Student: The target is a bacterial cyclic nucleotide-binding domain-containing protein.

Target sequence: MSELARIETVVFLQSVDVFSYCKAEEVLRIAAIAQERSVAAGEKIYSANEPAEAMFCVVRGSVKVEPGNGETKIVGPLATFGGVDILRSRLRTTSATAETDTLLLAIESDDLFDLLSNNIEIVKALFRHLIERFQHE

Starting nanobody: EVQLLESGGGLVQPGGSLRLSCAASGRTIRGSILAWFRQAPGKERELVSEIDILGYTTYADSVKGRFTISRDNSKNTLYLQMNSLKPEDTAVYYCNAKLVRYYETYDYWGQGTLVTVSS

Tutor: Every structure and binding outcome here is a computed prediction, not a measurement.

Student: Numbering each chain sequentially, binder Asp52 grazes target Arg60, while binder Tyr103 lies against target His129 and Arg133 and makes a backbone hydrogen bond to Asp17. Is D52T with Y103D worth it?

Tutor: Probably not; binding is predicted to fall sharply. No reliable pose emerges, and neither mutation can be blamed alone.

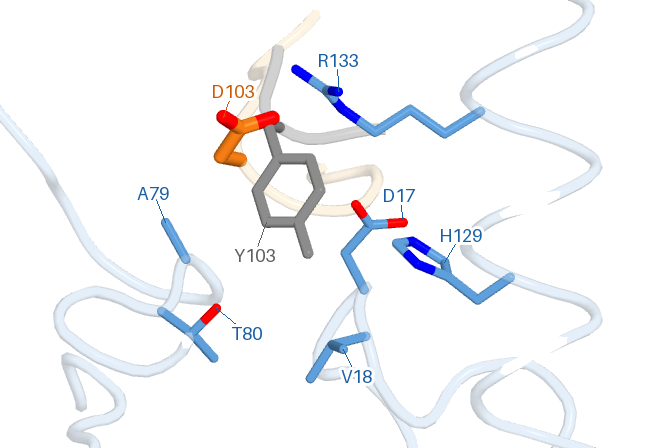
Y103D laid onto the earlier pose, with the old side chain gray, the new one orange, and target residues including Asp17, His129 and Arg133 blue. These views use one predicted model apiece and draw its polar contacts as dashes; the description keeps to bonds found in a majority of the models.

Student: Binder Leu54, in CDR2, rests on the target's helical Glu8 and Val11. Does L54Y weaken or strengthen the association?

Tutor: It is predicted to weaken it greatly. The candidate finds no convincing placement, perhaps because the aromatic ring is too bulky against that helix.

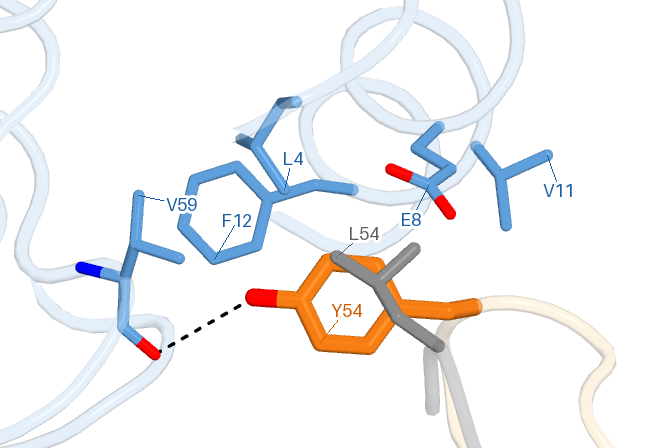
L54Y beside target Glu8, Val11 and Phe12.

Student: Binder Ile29, in CDR1, has no consistent target contact. Is the I29N candidate a stronger binder than the incumbent?

Tutor: Yes, it is predicted to be stronger, and becomes the incumbent. Asn29 makes no lasting contact either, though binder Leu54 now reaches target Phe12, and binder Val100 reaches target Asp17. Any effect seems indirect.

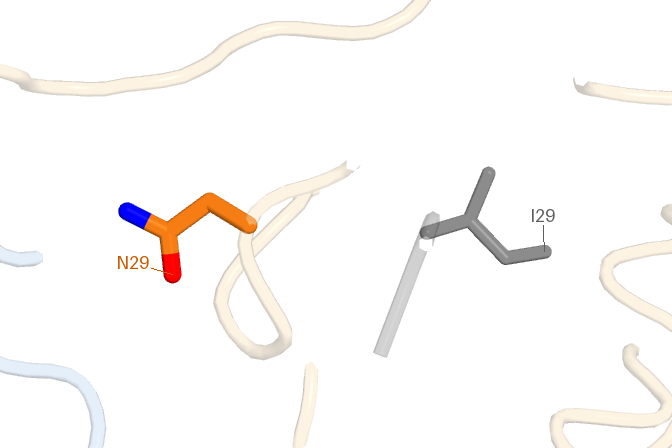
I29N with the old binder laid onto the new pose and no target residue close enough to draw.

Student: Binder Ile53 sits against target Phe12 and Leu78. Is binding preserved with I53Q?

Tutor: No, predicted binding is reduced. Gln53 leaves both for target Ser15, suggesting that a polar amide suits this hydrophobic patch poorly.

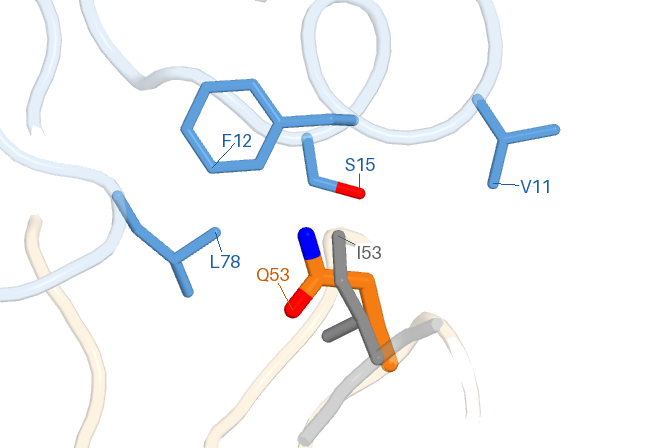
I53Q among target Phe12, Ser15 and Leu78.

Student: Binder Val100, in CDR3, nestles against target Asp17, Leu78 and Ala79. What happens if I introduce V100Y?

Tutor: Modelled binding decreases steeply, and no dependable pose remains. Tyrosine may be hard to accommodate where the compact valine sits.

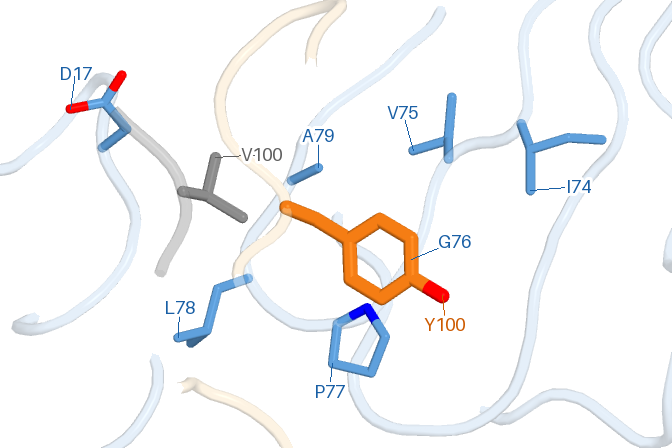
V100Y near target Asp17, Leu78 and Ala79.

Student: Binder Ile53 touches target Phe12 and Leu78, and binder Leu54 touches target Glu8, Val11 and Phe12. How does binding shift, if at all, with I53V and L54V?

Tutor: It shifts upward in the prediction, so both join I29N in the incumbent. The valines keep those contacts, and Val53 adds target Ser15. Binder Gly31 gains a backbone hydrogen bond to that serine, and binder Ile33 gains contact with target Leu78. Smaller hydrophobic side chains may let the loops settle closer, though neither mutation earns separate credit.

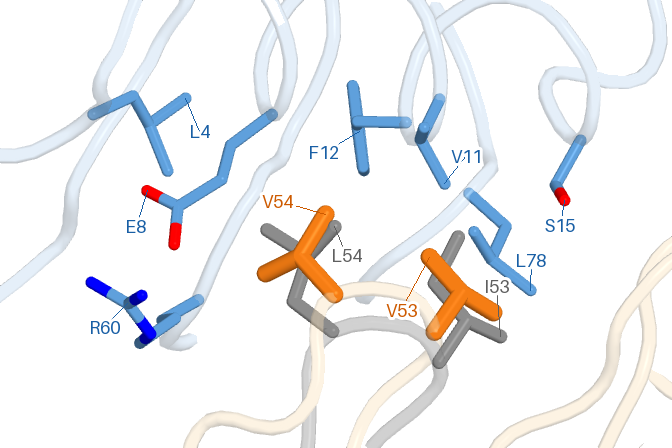
I53V and L54V with target Glu8, Val11, Phe12, Ser15 and Leu78.

Student: Binder Arg30 leans on target Ser20, and binder Arg101 just brushes target Asp17. I'm thinking about R30F with R101M. Worth it?

Tutor: Probably not; binding is expected to fall. Phe30 has no stable contact, Met101 only skims Asp17, and binder Gly31 loses its bond to target Ser15. Removing positive charge near the acidic Asp17 may contribute.

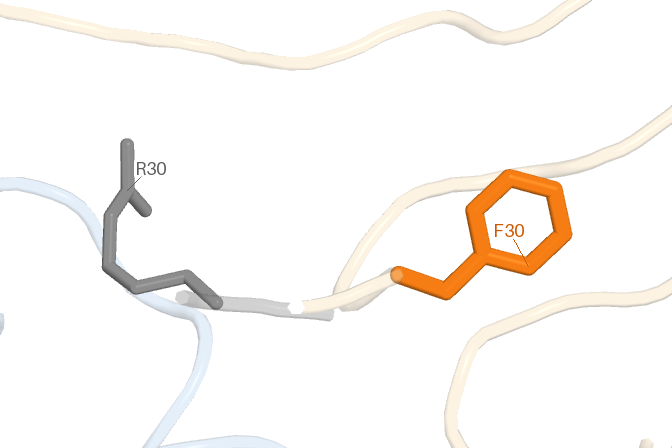
R30F with the old binder laid onto the new pose and no target residue within drawing range.

Student: In this incumbent, binder Val100 still touches target Asp17, Leu78 and Ala79. Does V100Y weaken or strengthen the association here?

Tutor: It weakens the predicted association. Tyr100 keeps those neighbors and binder Arg101 settles against Asp17, but hydrogen bonds vanish from binder Gly31, Tyr102 and Tyr103 to target Ser15, Tyr21 and Asp17, respectively. The ring seems to fit only by disturbing its surroundings.

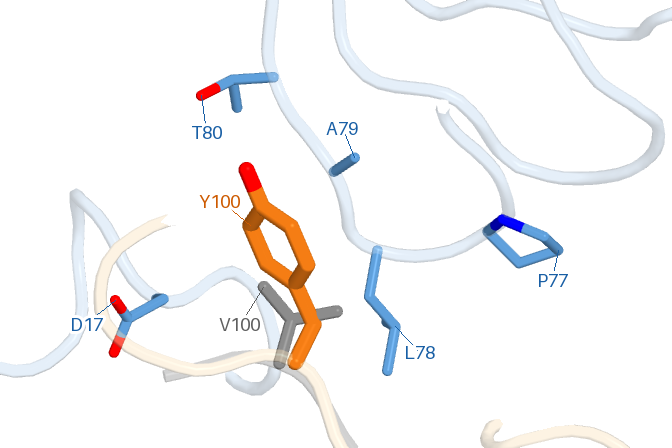
V100Y alongside target Asp17, Pro77, Leu78 and Ala79.

Student: Take R30F with V100Y, replacing the binder's arginine on target Ser20 and its valine on target Asp17, Leu78 and Ala79. Is that candidate stronger than the incumbent?

Tutor: No, it is predicted to be much weaker. Without a trustworthy pose, contacts cannot explain why, though bulk at binder position 100 is again a suspect.

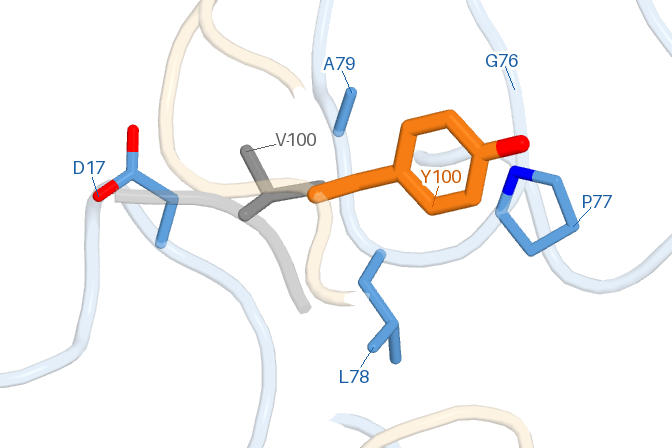
V100Y laid onto the earlier pose, near target Asp17, Leu78 and Ala79.

Student: Binder Ile33 covers target Pro77 and Leu78, while binder Arg101 grazes target Asp17. Is binding preserved with I33T and R101M?

Tutor: No, computed binding is greatly reduced. Thr33 loses Leu78 and scarcely reaches Pro77, Met101 stays marginal, and binder Gly31's bond to target Ser15 disappears. Lost hydrophobic contact at position 33 is a plausible cause, but it is not isolated.

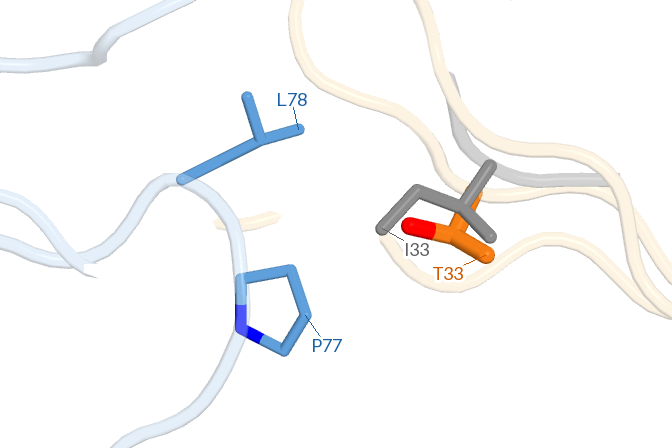
I33T next to target Pro77 and Leu78.

Student: Suppose I introduce V100Y and R101M, where the binder's valine meets target Asp17, Leu78 and Ala79 and its arginine brushes Asp17. What happens?

Tutor: Predicted binding decreases sharply. Tyr100 keeps only Leu78 and Ala79, and Met101 hardly meets Asp17. Binder Tyr102 loses target Tyr21 and Glu132, and binder Tyr103 loses its backbone bond to Asp17. Together the mutations probably unseat part of CDR3.

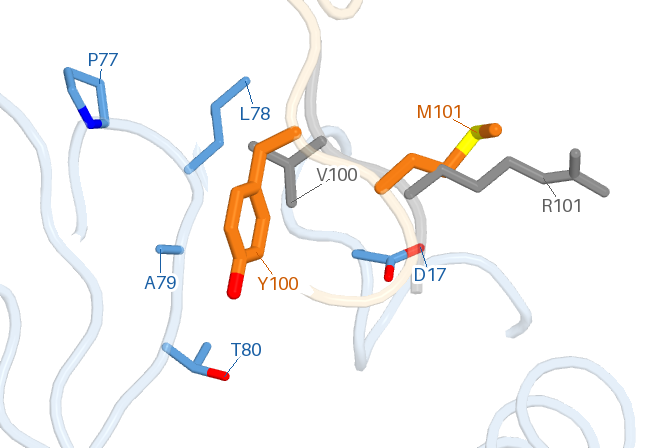
V100Y and R101M with target Asp17, Leu78 and Ala79.

Student: Binder Gly31 has its backbone bond to target Ser15. Binder Tyr102 hydrogen-bonds to target Asp17 and Tyr21 and lies along the helix bearing His129, Glu132, Arg133 and His136. Could you tell me how binding shifts with G31P and Y102H?

Tutor: It shifts far downward in the prediction. Pro31, which has no backbone NH, loses the Ser15 bond. His102 keeps the backbone bond to Asp17 and much of the helix contact, adding a hydrogen bond to His136, but loses Tyr21 and His129. Either mutation could be responsible.

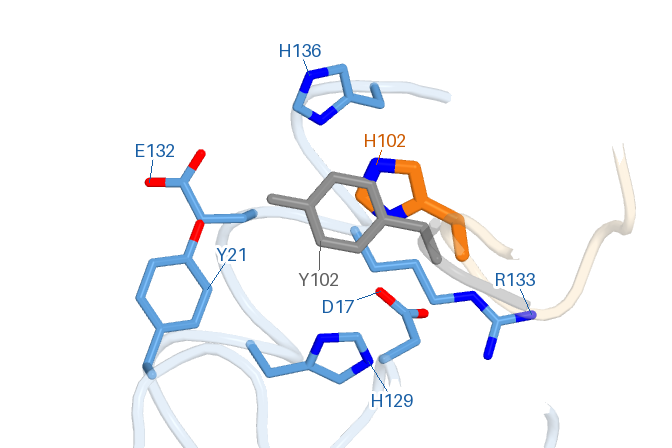
Y102H among target Asp17, Tyr21, His129 and His136.

Student: Binder Arg30 touches target Ser20, and binder Tyr103 rests on target His129 and Arg133, with a backbone bond to Asp17. Is R30V with Y103D worth it?

Tutor: Probably, yes. A gain is predicted, and this candidate becomes the incumbent. Asp103 gives up His129, keeps the backbone bond and forms a salt bridge with Arg133. Val30 meets Asp17, binder Arg101 forms a salt bridge with it, and binder Gly31 now bonds to target Ser15's backbone. These pairings may outweigh the repulsion between Asp103 and Asp17, though the mutations share the credit. In hindsight, D52T may have hurt the first candidate, but the background differs too.

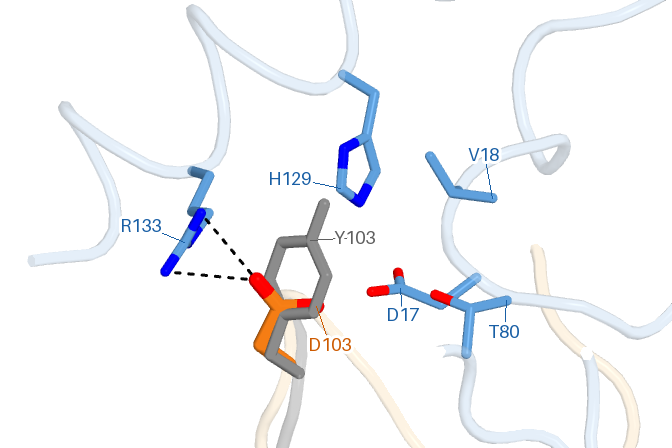
Y103D beside target Asp17, His129 and Arg133.

Student: Binder Val100 remains against target Asp17, Leu78 and Ala79. Does V100T weaken or strengthen the association?

Tutor: It is expected to weaken it greatly. Thr100 retains only Leu78, while binder Val30 and Gly31 lose their holds on target Asp17 and Ser15. Threonine is about valine's size, so hydrophobic character appears to matter as well as fit.

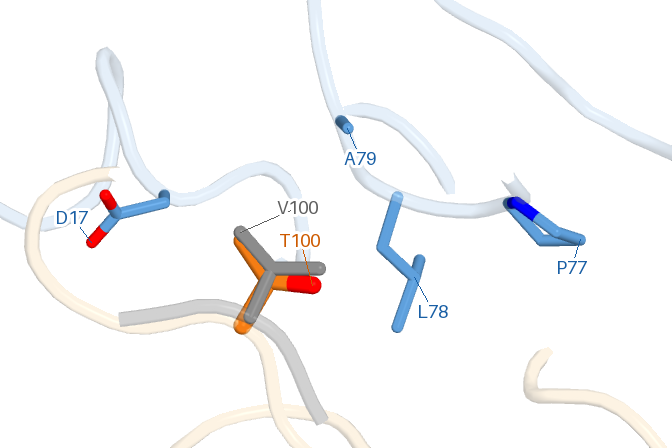
V100T near target Asp17, Leu78 and Ala79.

Student: Binder Val54 contacts target Glu8, Val11 and Phe12. Is the V54K candidate stronger than the incumbent?

Tutor: No, it is modelled as far weaker. Lys54 only skims target Phe12 and Val59, and the pose moves. Binder Val30 picks up target Ser15 and Ser20, and binder Arg101 presses on target Asp17. However, binder Ile33 leaves target Pro77 and Leu78, and binder Asp52 loses a salt bridge to target Arg60. A long, charged side chain probably suits this largely nonpolar spot poorly, despite the nearby Glu8.

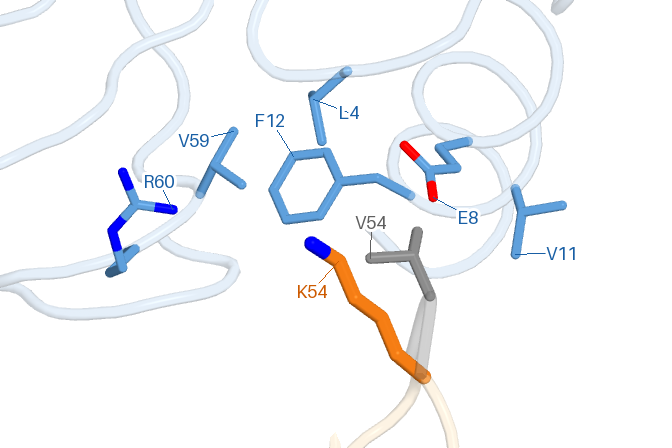
V54K with target Glu8, Val11, Phe12 and Val59.

Student: Binder Lys98 grazes target Leu78, while binder Tyr102 still bonds to target Asp17 and Tyr21 and covers His129, Glu132, Arg133 and His136. Is binding preserved with K98W and Y102N?

Tutor: No, a large reduction is predicted. Trp98 spreads over target Gly76, Pro77 and Leu78, but Asn102 keeps only the backbone bond to Asp17. Binder Gly31 loses its bond to target Ser15, and binder Arg101 its bonds to target Asp17 and Ser20. The added packing probably cannot replace the tyrosine's, though tryptophan may itself be disruptive.

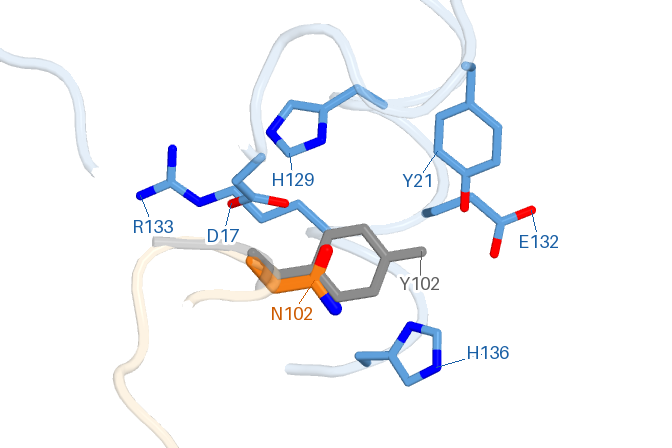
Y102N among target Asp17, Tyr21, His129, Glu132, Arg133 and His136.

Student: Which design is best overall?

Tutor: The incumbent carrying I29N, R30V, I53V, L54V and Y103D. It is predicted to bind far better than the start, with a confidently modelled interface.

Final sequence: EVQLLESGGGLVQPGGSLRLSCAASGRTNVGSILAWFRQAPGKERELVSEIDVVGYTTYADSVKGRFTISRDNSKNTLYLQMNSLKPEDTAVYYCNAKLVRYDETYDYWGQGTLVTVSS

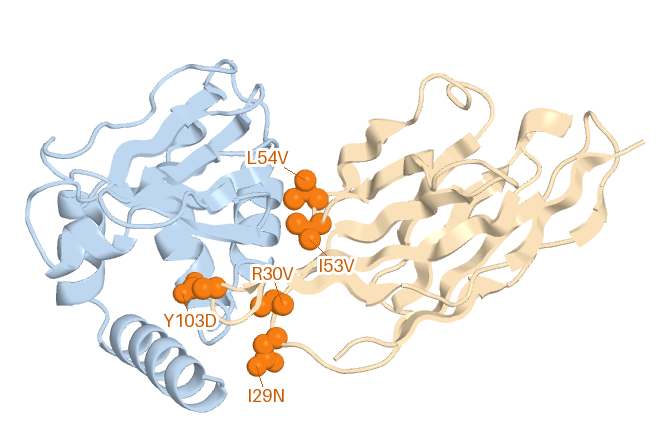
The final complex, with the target pale blue, the binder pale orange and side chains that differ from the start as orange spheres.

Student: What does this target want from a binder?

Tutor: The predictions favor compact hydrophobic side chains on its nonpolar surface: binder Val53 and Val54 around target Phe12, binder Ile33 on target Pro77 and Leu78, and binder Val100 on target Leu78 and Ala79. They also favor tyrosine at binder position 102, spanning target Tyr21 and the helix from His129 to His136.

Around that core, the best model pairs charges: binder Asp52, Arg101 and Asp103 with target Arg60, Asp17 and Arg133, respectively. Binder Gly31 adds a backbone bond to target Ser15. The evidence for these residues, and for binder Ile33 and Tyr102, is less direct because they change only in paired mutations.

The predictions argue against glutamine at binder position 53, bulk or positive charge at 54, and either an aromatic ring or a polar substitute at 100. New packing is not expected to help when it costs the hydrogen bonds around target Ser15, Asp17 and Tyr21.